Researcher: A helix-borne tryptophan marks this site on the target, a GntR family transcriptional regulator from Pseudomonadota.

The target sequence is MAFSAEDKLVDQLADQIQHKIATGEYLPGQKLKQVALANTFQVSRTPVRQALSQLAARGIVDQSQTGAVVKSQSSKDVRDIYRVRSEVEGLAAQLAAQWITDHQLIELRRIHERFVQAVTDLNRLRADSPAGHAETSAYQAARKEWVTTNSEFHAIIFQASCNAYLQKIIADLELGSSRGVIASSALGMYKHRMEKNIAHHEAILAALEARDDMAARQAMSAHVVESGEFVAAWLENQAHARS

The starting 75-residue minibinder is SSDAAIEQLYWEQLNAMEFYLNSLYEQQKNYLRWKYSQEGGADAEERFEAALEKVREHIERLRRRYRREIDEIRQ

Here is the predicted structure of the unmutated complex.
Amino acid sequence: MAFSAEDKLVDQLADQIQHKIATGEYLPGQKLKQVALANTFQVSRTPVRQALSQLAARGIVDQSQTGAVVKSQSSKDVRDIYRVRSEVEGLAAQLAAQWITDHQLIELRRIHERFVQAVTDLNRLRADSPAGHAETSAYQAARKEWVTTNSEFHAIIFQASCNAYLQKIIADLELGSSRGVIASSALGMYKHRMEKNIAHHEAILAALEARDDMAARQAMSAHVVESGEFVAAWLENQAHARS
Amino acid sequence: SSDAAIEQLYWEQLNAMEFYLNSLYEQQKNYLRWKYSQEGGADAEERFEAALEKVREHIERLRRRYRREIDEIRQ
């Protein structure tokens, strides 16, 4: 027996817990109690404790005697992830410039128009009702539209790369980026950041319409790098304020 | 006043939560669409929609849990 069923169980538990963290079921700062995890996964506390130890070694949780706390992403983690993303997503945009169809370009242009309108609506509704705006149906619809159109804009481009390996890698990297719940939401809460996103999307779209593969790569990479620098700086400000 | 600061914190946390949950939904939808496009089969669209409904249910459970924590800000 080079390794045991217990070792395989511990590895599987660690991967499952990490996946739940990546998908948002377990949130940054959430306490993961050994007893609750043992019950959830129908195992004893020993393999749970060992799985949490593996996650602590991976830098994903802070372990204690009774469980663990899900770590927030550091500004360094954000910069590291977004740097890899910028290269991979830049390549996807470059390939998309070669393969994107006229139908996809029309669709992408319409999505961009909806994105711009959503930004306009969010900024207006915040100004009209500084307190309570988040509960209004108008604001909720505009927020959903902003998130949806941002996602659809990128998804069409990644699909147009015609590279299934690249699409898989991007999906995995995006899940890793979302573990910073507060950091990710910061991109959608600030007028100046949302307006910069419009300009980035316009540059990407223009490059794709021109079928200029190197311009598309550069525009997408710049967009991703600037988003990552904003999120990382935001996290640094939050950590400084708490200390 | 301290009441105004508490209200601002409450609304900021609520807004951040909803941006996060909407983004999580879109990321999960994109992954599921890719996944079920790879598997194929006559019922692939139905399986995608069933899986997506489970994501919606999960998002609603998360929303309720977060909302309870955020409501404590006002207490």
């Amino acid at each position: 027996m080079a390794f045991s069923a217990e070792d395989k169980l511990v590895d599987q538990l660690a991967d499952q817990i990490q996946h739940k963290i990546a998908t948002g079921e377990y949130l940054p700062g959430q306490k993961l109690k050994q007893v609750a995890l043992a019950n959830t996964f129908q195992v004893s506390r020993t393999p749970v404790r060992q799985a949490l130890s593996q996650l602590a070694a991976r830098g994903i949780v802070d372990q204690s005697q009774t469980g663990a706390v899900v770590k927030s992403q550091s500004s360094k983690d954000v910069r590291d992830i977004y740097r890899v993303r910028s290269e991979v997503e830049g390549l996807a945009a470059q390939l998309a410039a070669q393969w994107i169809t006229d139908h996809q370009l029309i669709e992408l242009r319409r999505i961009h128009e909806r994105f711009v309108q959503a930004v306009t609506d969010l900024n207006r509704l915040r100004a009209d009702s500084p307190a309570g705006h988040a509960e209004t149906s108008a604001y909720q619809a505009a927020r959903k539209e902003w998130v949806t159109t941002n996602s659809e804009f990128h998804a069409i481009i990644f699909q147009a790369s015609c590279n299934a390996y690249l699409q898989k890698i991007i999906a995995d990297l995006e899940l890793g980026s979302s573990r910073g719940v507060i950091a990710s939401s910061a991109l959608g809460m600030y007028k100046h950041r949302m307006e910069k996103n419009i300009a980035h999307h316009e540059a990407i779209l223009a490059a794709l319409e021109a079928r200029d593969d190197m311009a598309a790569r550069q525009a997408m990479s710049a967009h991703v790098v600037e988003s990552g620098e904003f999120v990382a700086a935001w996290l640094e400000n939050q950590a400084h304020a708490r200390s | 006043s301290s009441d105004a600061a508490i209200e601002q914190l409450y609304w900021e946390q609520l807004n951040a939560m909803e941006f996060y949950l909407n983004s999580l939904y879109e990321q999960q939808k994109n992954y599921l669409r890719w996944k079920y496009s790879q598997e194929g089969g006559a019922d692939a669209e139905e399986r995608f929609e069933a899986a997506l409904e489970k994501v919606r249910e999960h998002i609603e459970r998360l929303r309720r849990r977060y909302r309870r924590e955020i409501d404590e800000i006002r207490q």

Modeller: Every structure and binding outcome here is computed, not measured.

Researcher: In the first round, is binding lost with the binder mutations Trp11Gln, Phe19Ala and Asn30His?

Modeller: Yes, predicted binding declines sharply, so the start remains the parent sequence. Binder Phe19 nestles among target Arg143, Trp146 and Met189, Trp11 covers target Ala131 and Gly132, and Asn30 hydrogen-bonds to target Ser151. The variant cannot be placed reliably. Stripping aromatic rings from the first helix plausibly hurts, though no mutation is isolated.

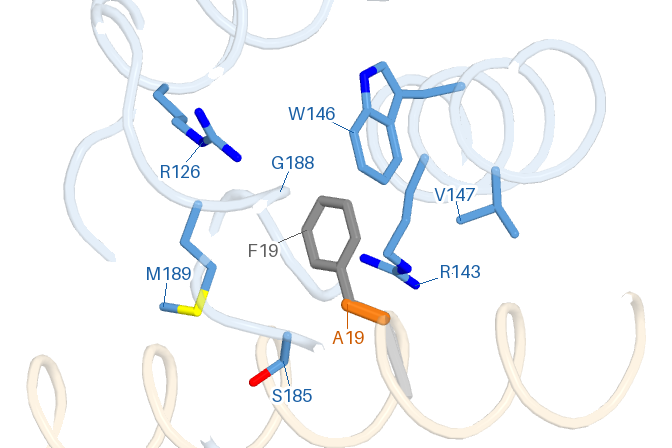
Phe19Ala is shown near target Arg143, Trp146 and Met189, with the old side chain gray, the new orange and target residues blue. Only one of the repeated predictions is pictured each time, with dashes for its possible hydrogen bonds; the description keeps to bonds found in a majority of the models.

Researcher: Do Glu26Asp, Asn30Thr and Arg65Ile reduce the binder's affinity?

Modeller: Yes, they reduce predicted affinity and are dropped. The original residues hydrogen-bond to target Thr148, Ser151 and the Glu25 backbone, respectively. Shorter or nonpolar replacements may miss those partners, but the variant's placement is uncertain.

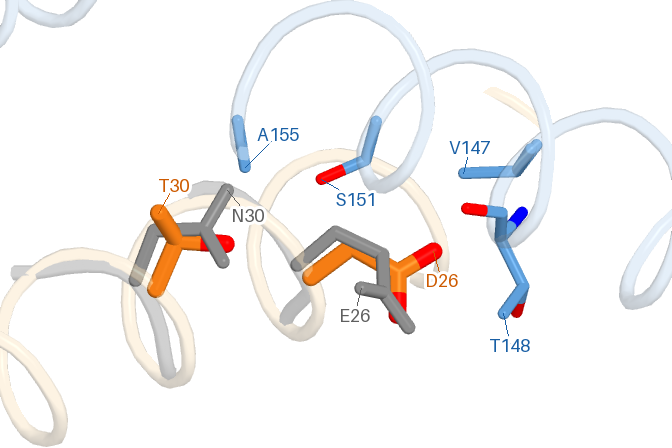
Glu26Asp and Asn30Thr appear with target Thr148 and Ser151.

Researcher: Is binding gained or reduced with Gln8Lys?

Modeller: Gained, in the prediction, and Lys8 joins the parent sequence. Neither residue at this first-helix position steadily touches the target. Binder Ser23 gains a hydrogen bond to target Ser184, but no direct contact explains the improvement.

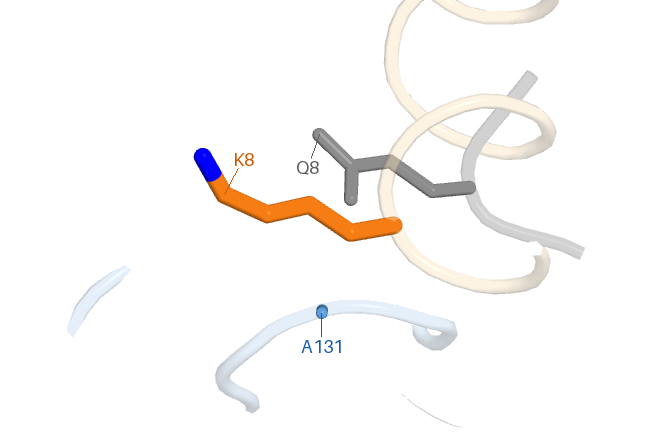
Gln8Lys appears with target Ala131.

Researcher: Comment on whether Phe19Tyr, Ser23Trp and Glu26Ser favour or disfavour binding.

Modeller: They strongly disfavour predicted binding and are discarded. Binder Phe19 is closely surrounded, Ser23 bonds to target Ser184, and Glu26 to target Thr148. An added hydroxyl and a bulky indole might crowd the interface while serine falls short, though no dependable structure shows this.

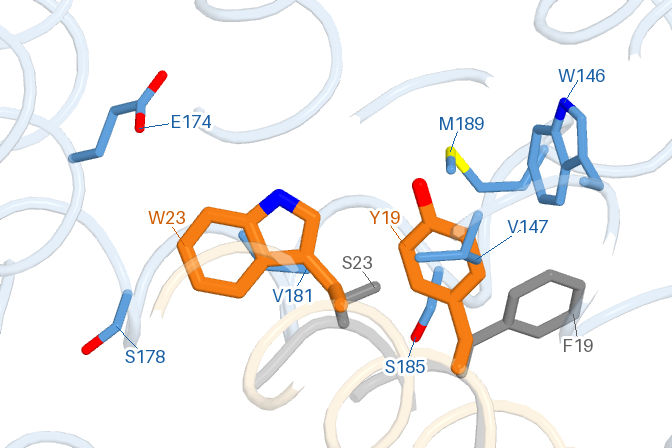
Phe19Tyr and Ser23Trp appear with target Trp146, Val147 and Ser185.

Researcher: Does the Asn15Asp variant hold the target more tightly?

Modeller: Seemingly not; its modelled grip stays similar, and the parent sequence stands. Aspartate keeps the hydrogen bond to target Tyr139 and forms salt bridges with target Arg126 and Arg143. Lost contacts with target Ala134, Met189 and Ser184 may offset these.

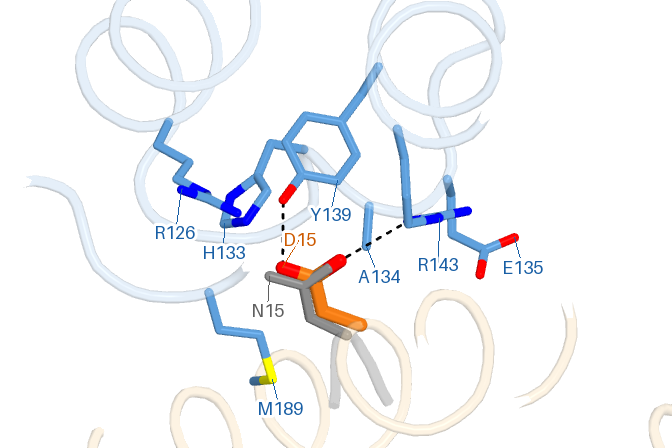
Asn15Asp appears with target Arg126, Tyr139 and Arg143.

Researcher: Should Ala16Leu with Tyr20Pro and Arg65Gln be considered a gain-of-binding variant?

Modeller: No, it loses much of its predicted binding and is set aside. Binder Tyr20 rests against target Val181, while Ala16 and Arg65 only graze the target. Proline lacks a backbone amide hydrogen and may disrupt the first helix, although the variant's position is unresolved.

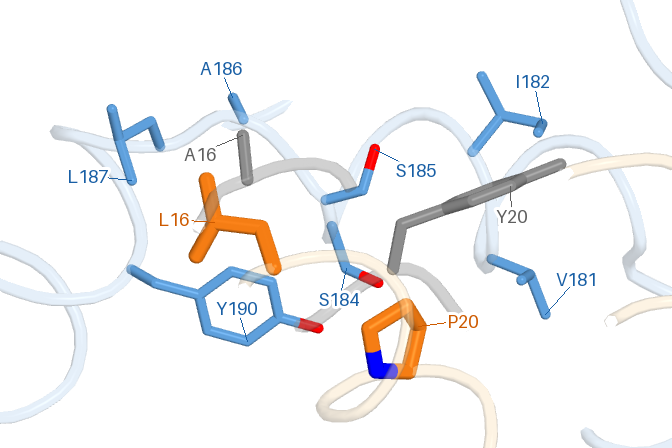
Tyr20Pro and Ala16Leu appear with target Val181 and Ser185.

Researcher: Is binding lost with Asn15Asp, Tyr20Phe and Asn22Leu?

Modeller: No, a gain is predicted, and all three enter the parent sequence. Binder Asp15 forms a salt bridge with target Arg143, Phe20 meets target Gly180 as well as Val181, and Leu22 extends from target Val147 to Arg143 and Lys144, whose long carbon stems suit leucine. Hydrogen bonds to target Ser184 and Thr148 disappear. Asn15Asp alone is neutral, suggesting that the more hydrophobic pair contributes.

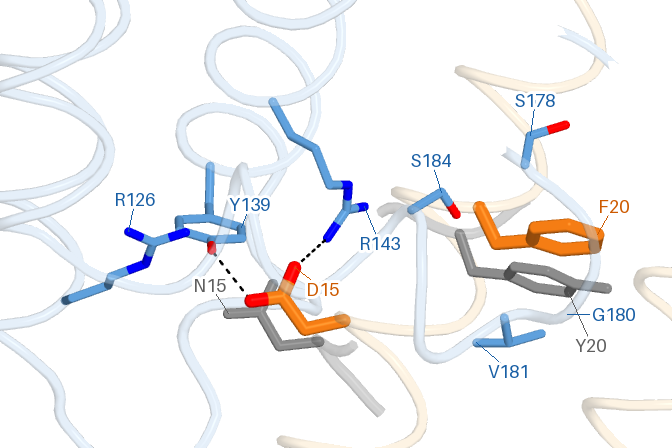
Asn15Asp and Tyr20Phe appear with target Arg143, Gly180 and Val181.

Researcher: Does Leu24Met reduce affinity?

Modeller: No, it leaves predicted affinity as is, and Leu24 stays. Leucine leans on target Thr23, whereas methionine just brushes target Gly24. Binder Glu26 regains contact with target Thr148, perhaps compensating.

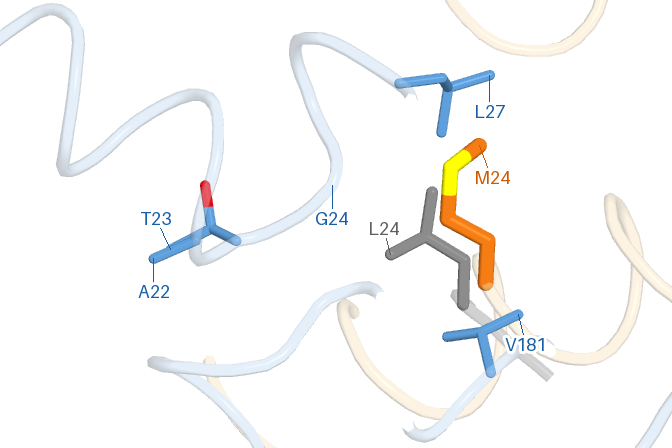
Leu24Met appears with target Thr23 and Gly24.

Researcher: Is binding gained or reduced with Glu57Gln, Arg65Lys and Glu69Arg?

Modeller: Neither; predicted binding is unchanged, and none is kept. On the binder's second helix, position 57 stays unengaged, position 65 trades packing against target Leu27 for a light touch on Glu25, and Arg69 skims target Leu27. The altered charges seem too peripheral to matter.

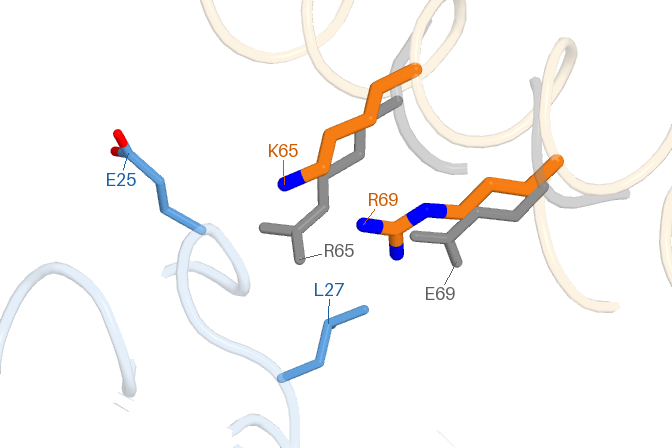
Arg65Lys and Glu69Arg appear with target Glu25 and Leu27.

Researcher: Comment on whether Ser23Gln favours or disfavours binding.

Modeller: It does neither in the prediction and is not adopted. Glutamine lies against target Val147, which serine hardly reaches, and binder Arg65 and Tyr66 gain hydrogen bonds to the target backbone. The cost of partly burying a polar amide may cancel these additions.

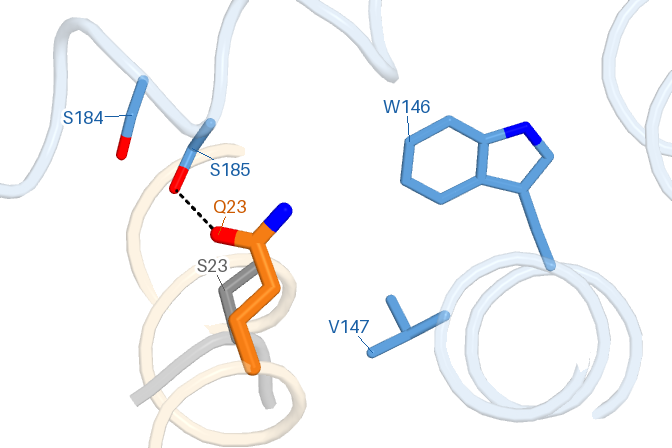
Ser23Gln appears with target Trp146 and Val147.

Researcher: Does the Gln27His variant hold on more tightly?

Modeller: Seemingly not; its computed grip stays similar, so Gln27 remains. Both polar side chains rest against target Glu174, apparently doing the same job.

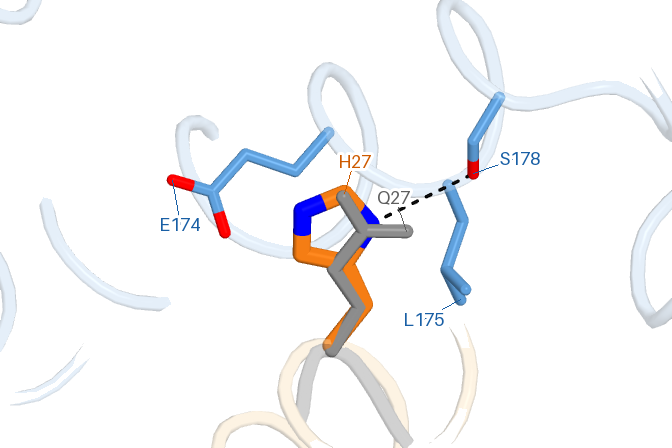
Gln27His appears with target Glu174, Leu175 and Ser178.

Researcher: Should Ser23Phe with Gln28Leu and Ser37Arg be considered a gain-of-binding variant?

Modeller: Yes, it gains predicted binding and becomes the parent sequence. Binder Phe23 settles against target Trp146, Val147 and Ser185, extending the aromatic patch one helical turn from Phe19. Leu28 retains the contact with target Thr23, Arg37 grazes target Gln159, and binder Trp34 picks up target Ala171. The new ring is a plausible cause, but this round does not isolate it.

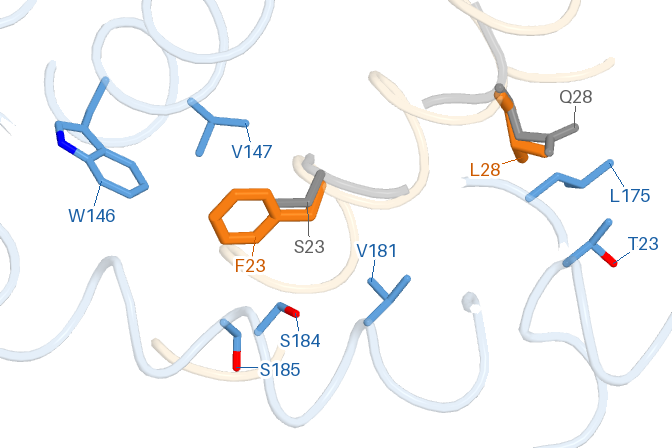
Ser23Phe and Gln28Leu appear with target Thr23, Trp146 and Val147.

Researcher: Is binding lost with Leu14Arg, Leu22Trp and Asn30Gln?

Modeller: Yes, predicted binding declines steeply, and the parent sequence stands. Binder Leu14 touches target Glu135, Leu22 fits against target Arg143, Lys144 and Val147, and Asn30 bonds to target Ser151. Each replacement is larger and could spoil that fit, but no trustworthy arrangement emerges.

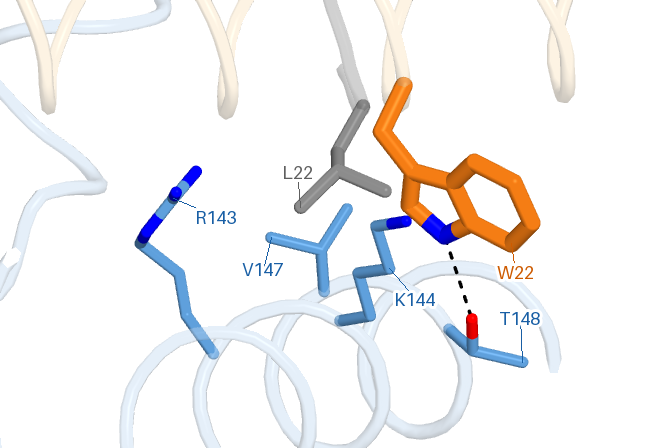
Leu22Trp appears with target Arg143, Lys144 and Val147.

Researcher: Do Tyr10Asn, Glu18Asp and Tyr66Ser reduce affinity?

Modeller: Yes, they greatly reduce predicted affinity and are rejected. Ser66 loses tyrosine's packing against target Leu27 and its hydrogen bond to the target Gly24 backbone. Asn10 loses a faint touch on target Glu135, which binder Leu14 also leaves. Asp18 adds a salt bridge to the existing contact with target Arg143, but binder Arg67 now approaches that like charge. The losses and repulsion probably outweigh the bridge.

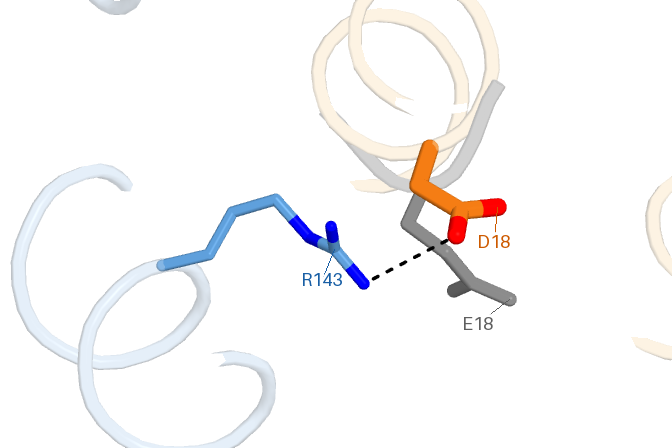
Glu18Asp appears with target Arg143.

Researcher: Is binding gained or reduced with Gln13Ala, Arg65Lys and Glu69Arg?

Modeller: Neither; modelled binding is unchanged, as is the parent sequence. Binder positions 13 and 69 have no steady partners, and lysine preserves arginine's hydrogen bond to the target Glu25 backbone. Binder Trp34 leaves target Ala171 without evident cost.

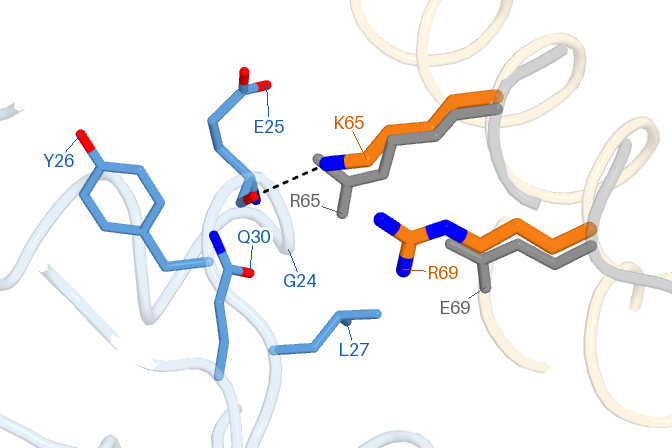
Arg65Lys and Glu69Arg appear with target Glu25, Leu27 and Gln30.

Researcher: Comment on whether Arg65Lys alone favours or disfavours binding.

Modeller: It is predicted to do neither, and Arg65 stays. The hydrogen bond to target Glu25 fades to a glancing contact, and binder Asp15 slips from target Ala134 and Met189, suggesting that these interactions are dispensable.

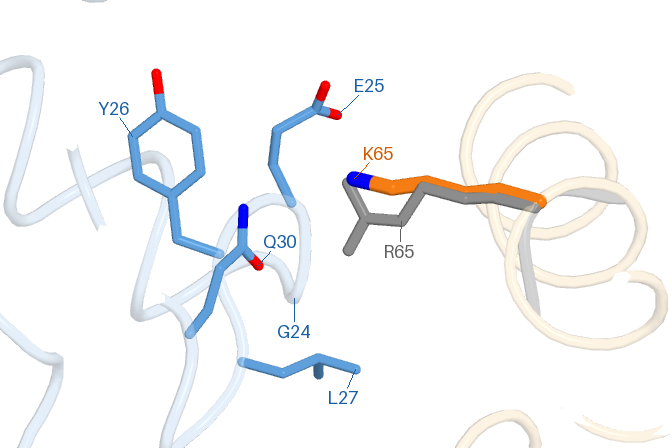
Arg65Lys appears with target Gly24, Glu25 and Leu27.

Researcher: Does the Asp3Ala variant hold the target more tightly?

Modeller: Seemingly not; its expected grip stays similar, and Asp3 is retained. Near the binder's amino terminus, neither side chain engages the target.

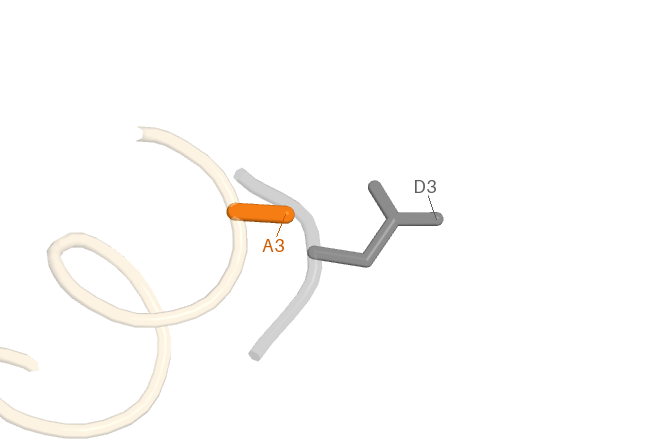
Asp3Ala appears with no target residue close enough to draw.

Researcher: Which design is best overall?

Modeller: The one carrying Gln8Lys, Asn15Asp, Tyr20Phe, Asn22Leu, Ser23Phe, Gln28Leu and Ser37Arg. It is predicted to bind far better than the start, with a confidently modelled interface.

Its sequence is SSDAAIEKLYWEQLDAMEFFLLFLYEQLKNYLRWKYRQEGGADAEERFEAALEKVREHIERLRRRYRREIDEIRQ

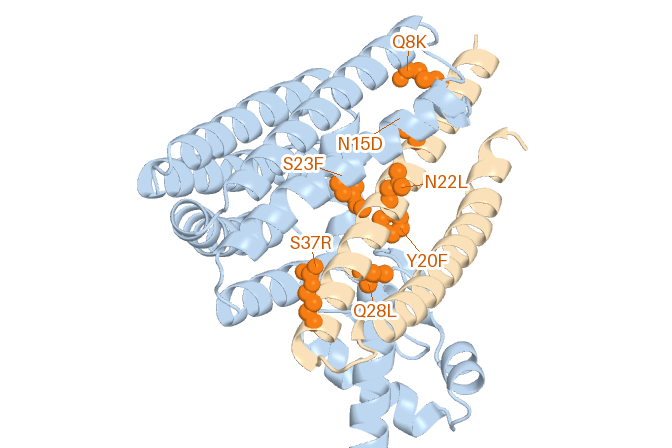
The final complex shows the target in pale blue and the binder in pale orange, with side chains that differ from the start as orange spheres.

Researcher: What does this target want from a binder?

Modeller: The predictions favour a hydrophobic centre on the binder's first helix: Phe19 and Phe23 against target Trp146 and Val147, Phe20 against target Leu27, Val181 and Ile182, and Leu22 along target Arg143 and Lys144. Binder Trp11 and Trp34 flank this patch. Polar side chains complete it, with Asp15 pairing with target Tyr139 and Arg143, and Glu26 and Asn30 bonding to target Ser151. On the second helix, Tyr66 offers a ring and a hydrogen bond to the target's Gly24 to Leu27 loop, while position 65 accepts arginine or lysine.

The predictions disfavour combinations that remove interface aromatics, put proline in the first helix, shorten Glu26, replace Asn30, or bring tryptophan into positions 22 or 23. Those warnings all come from grouped mutations, so each one's share remains an inference.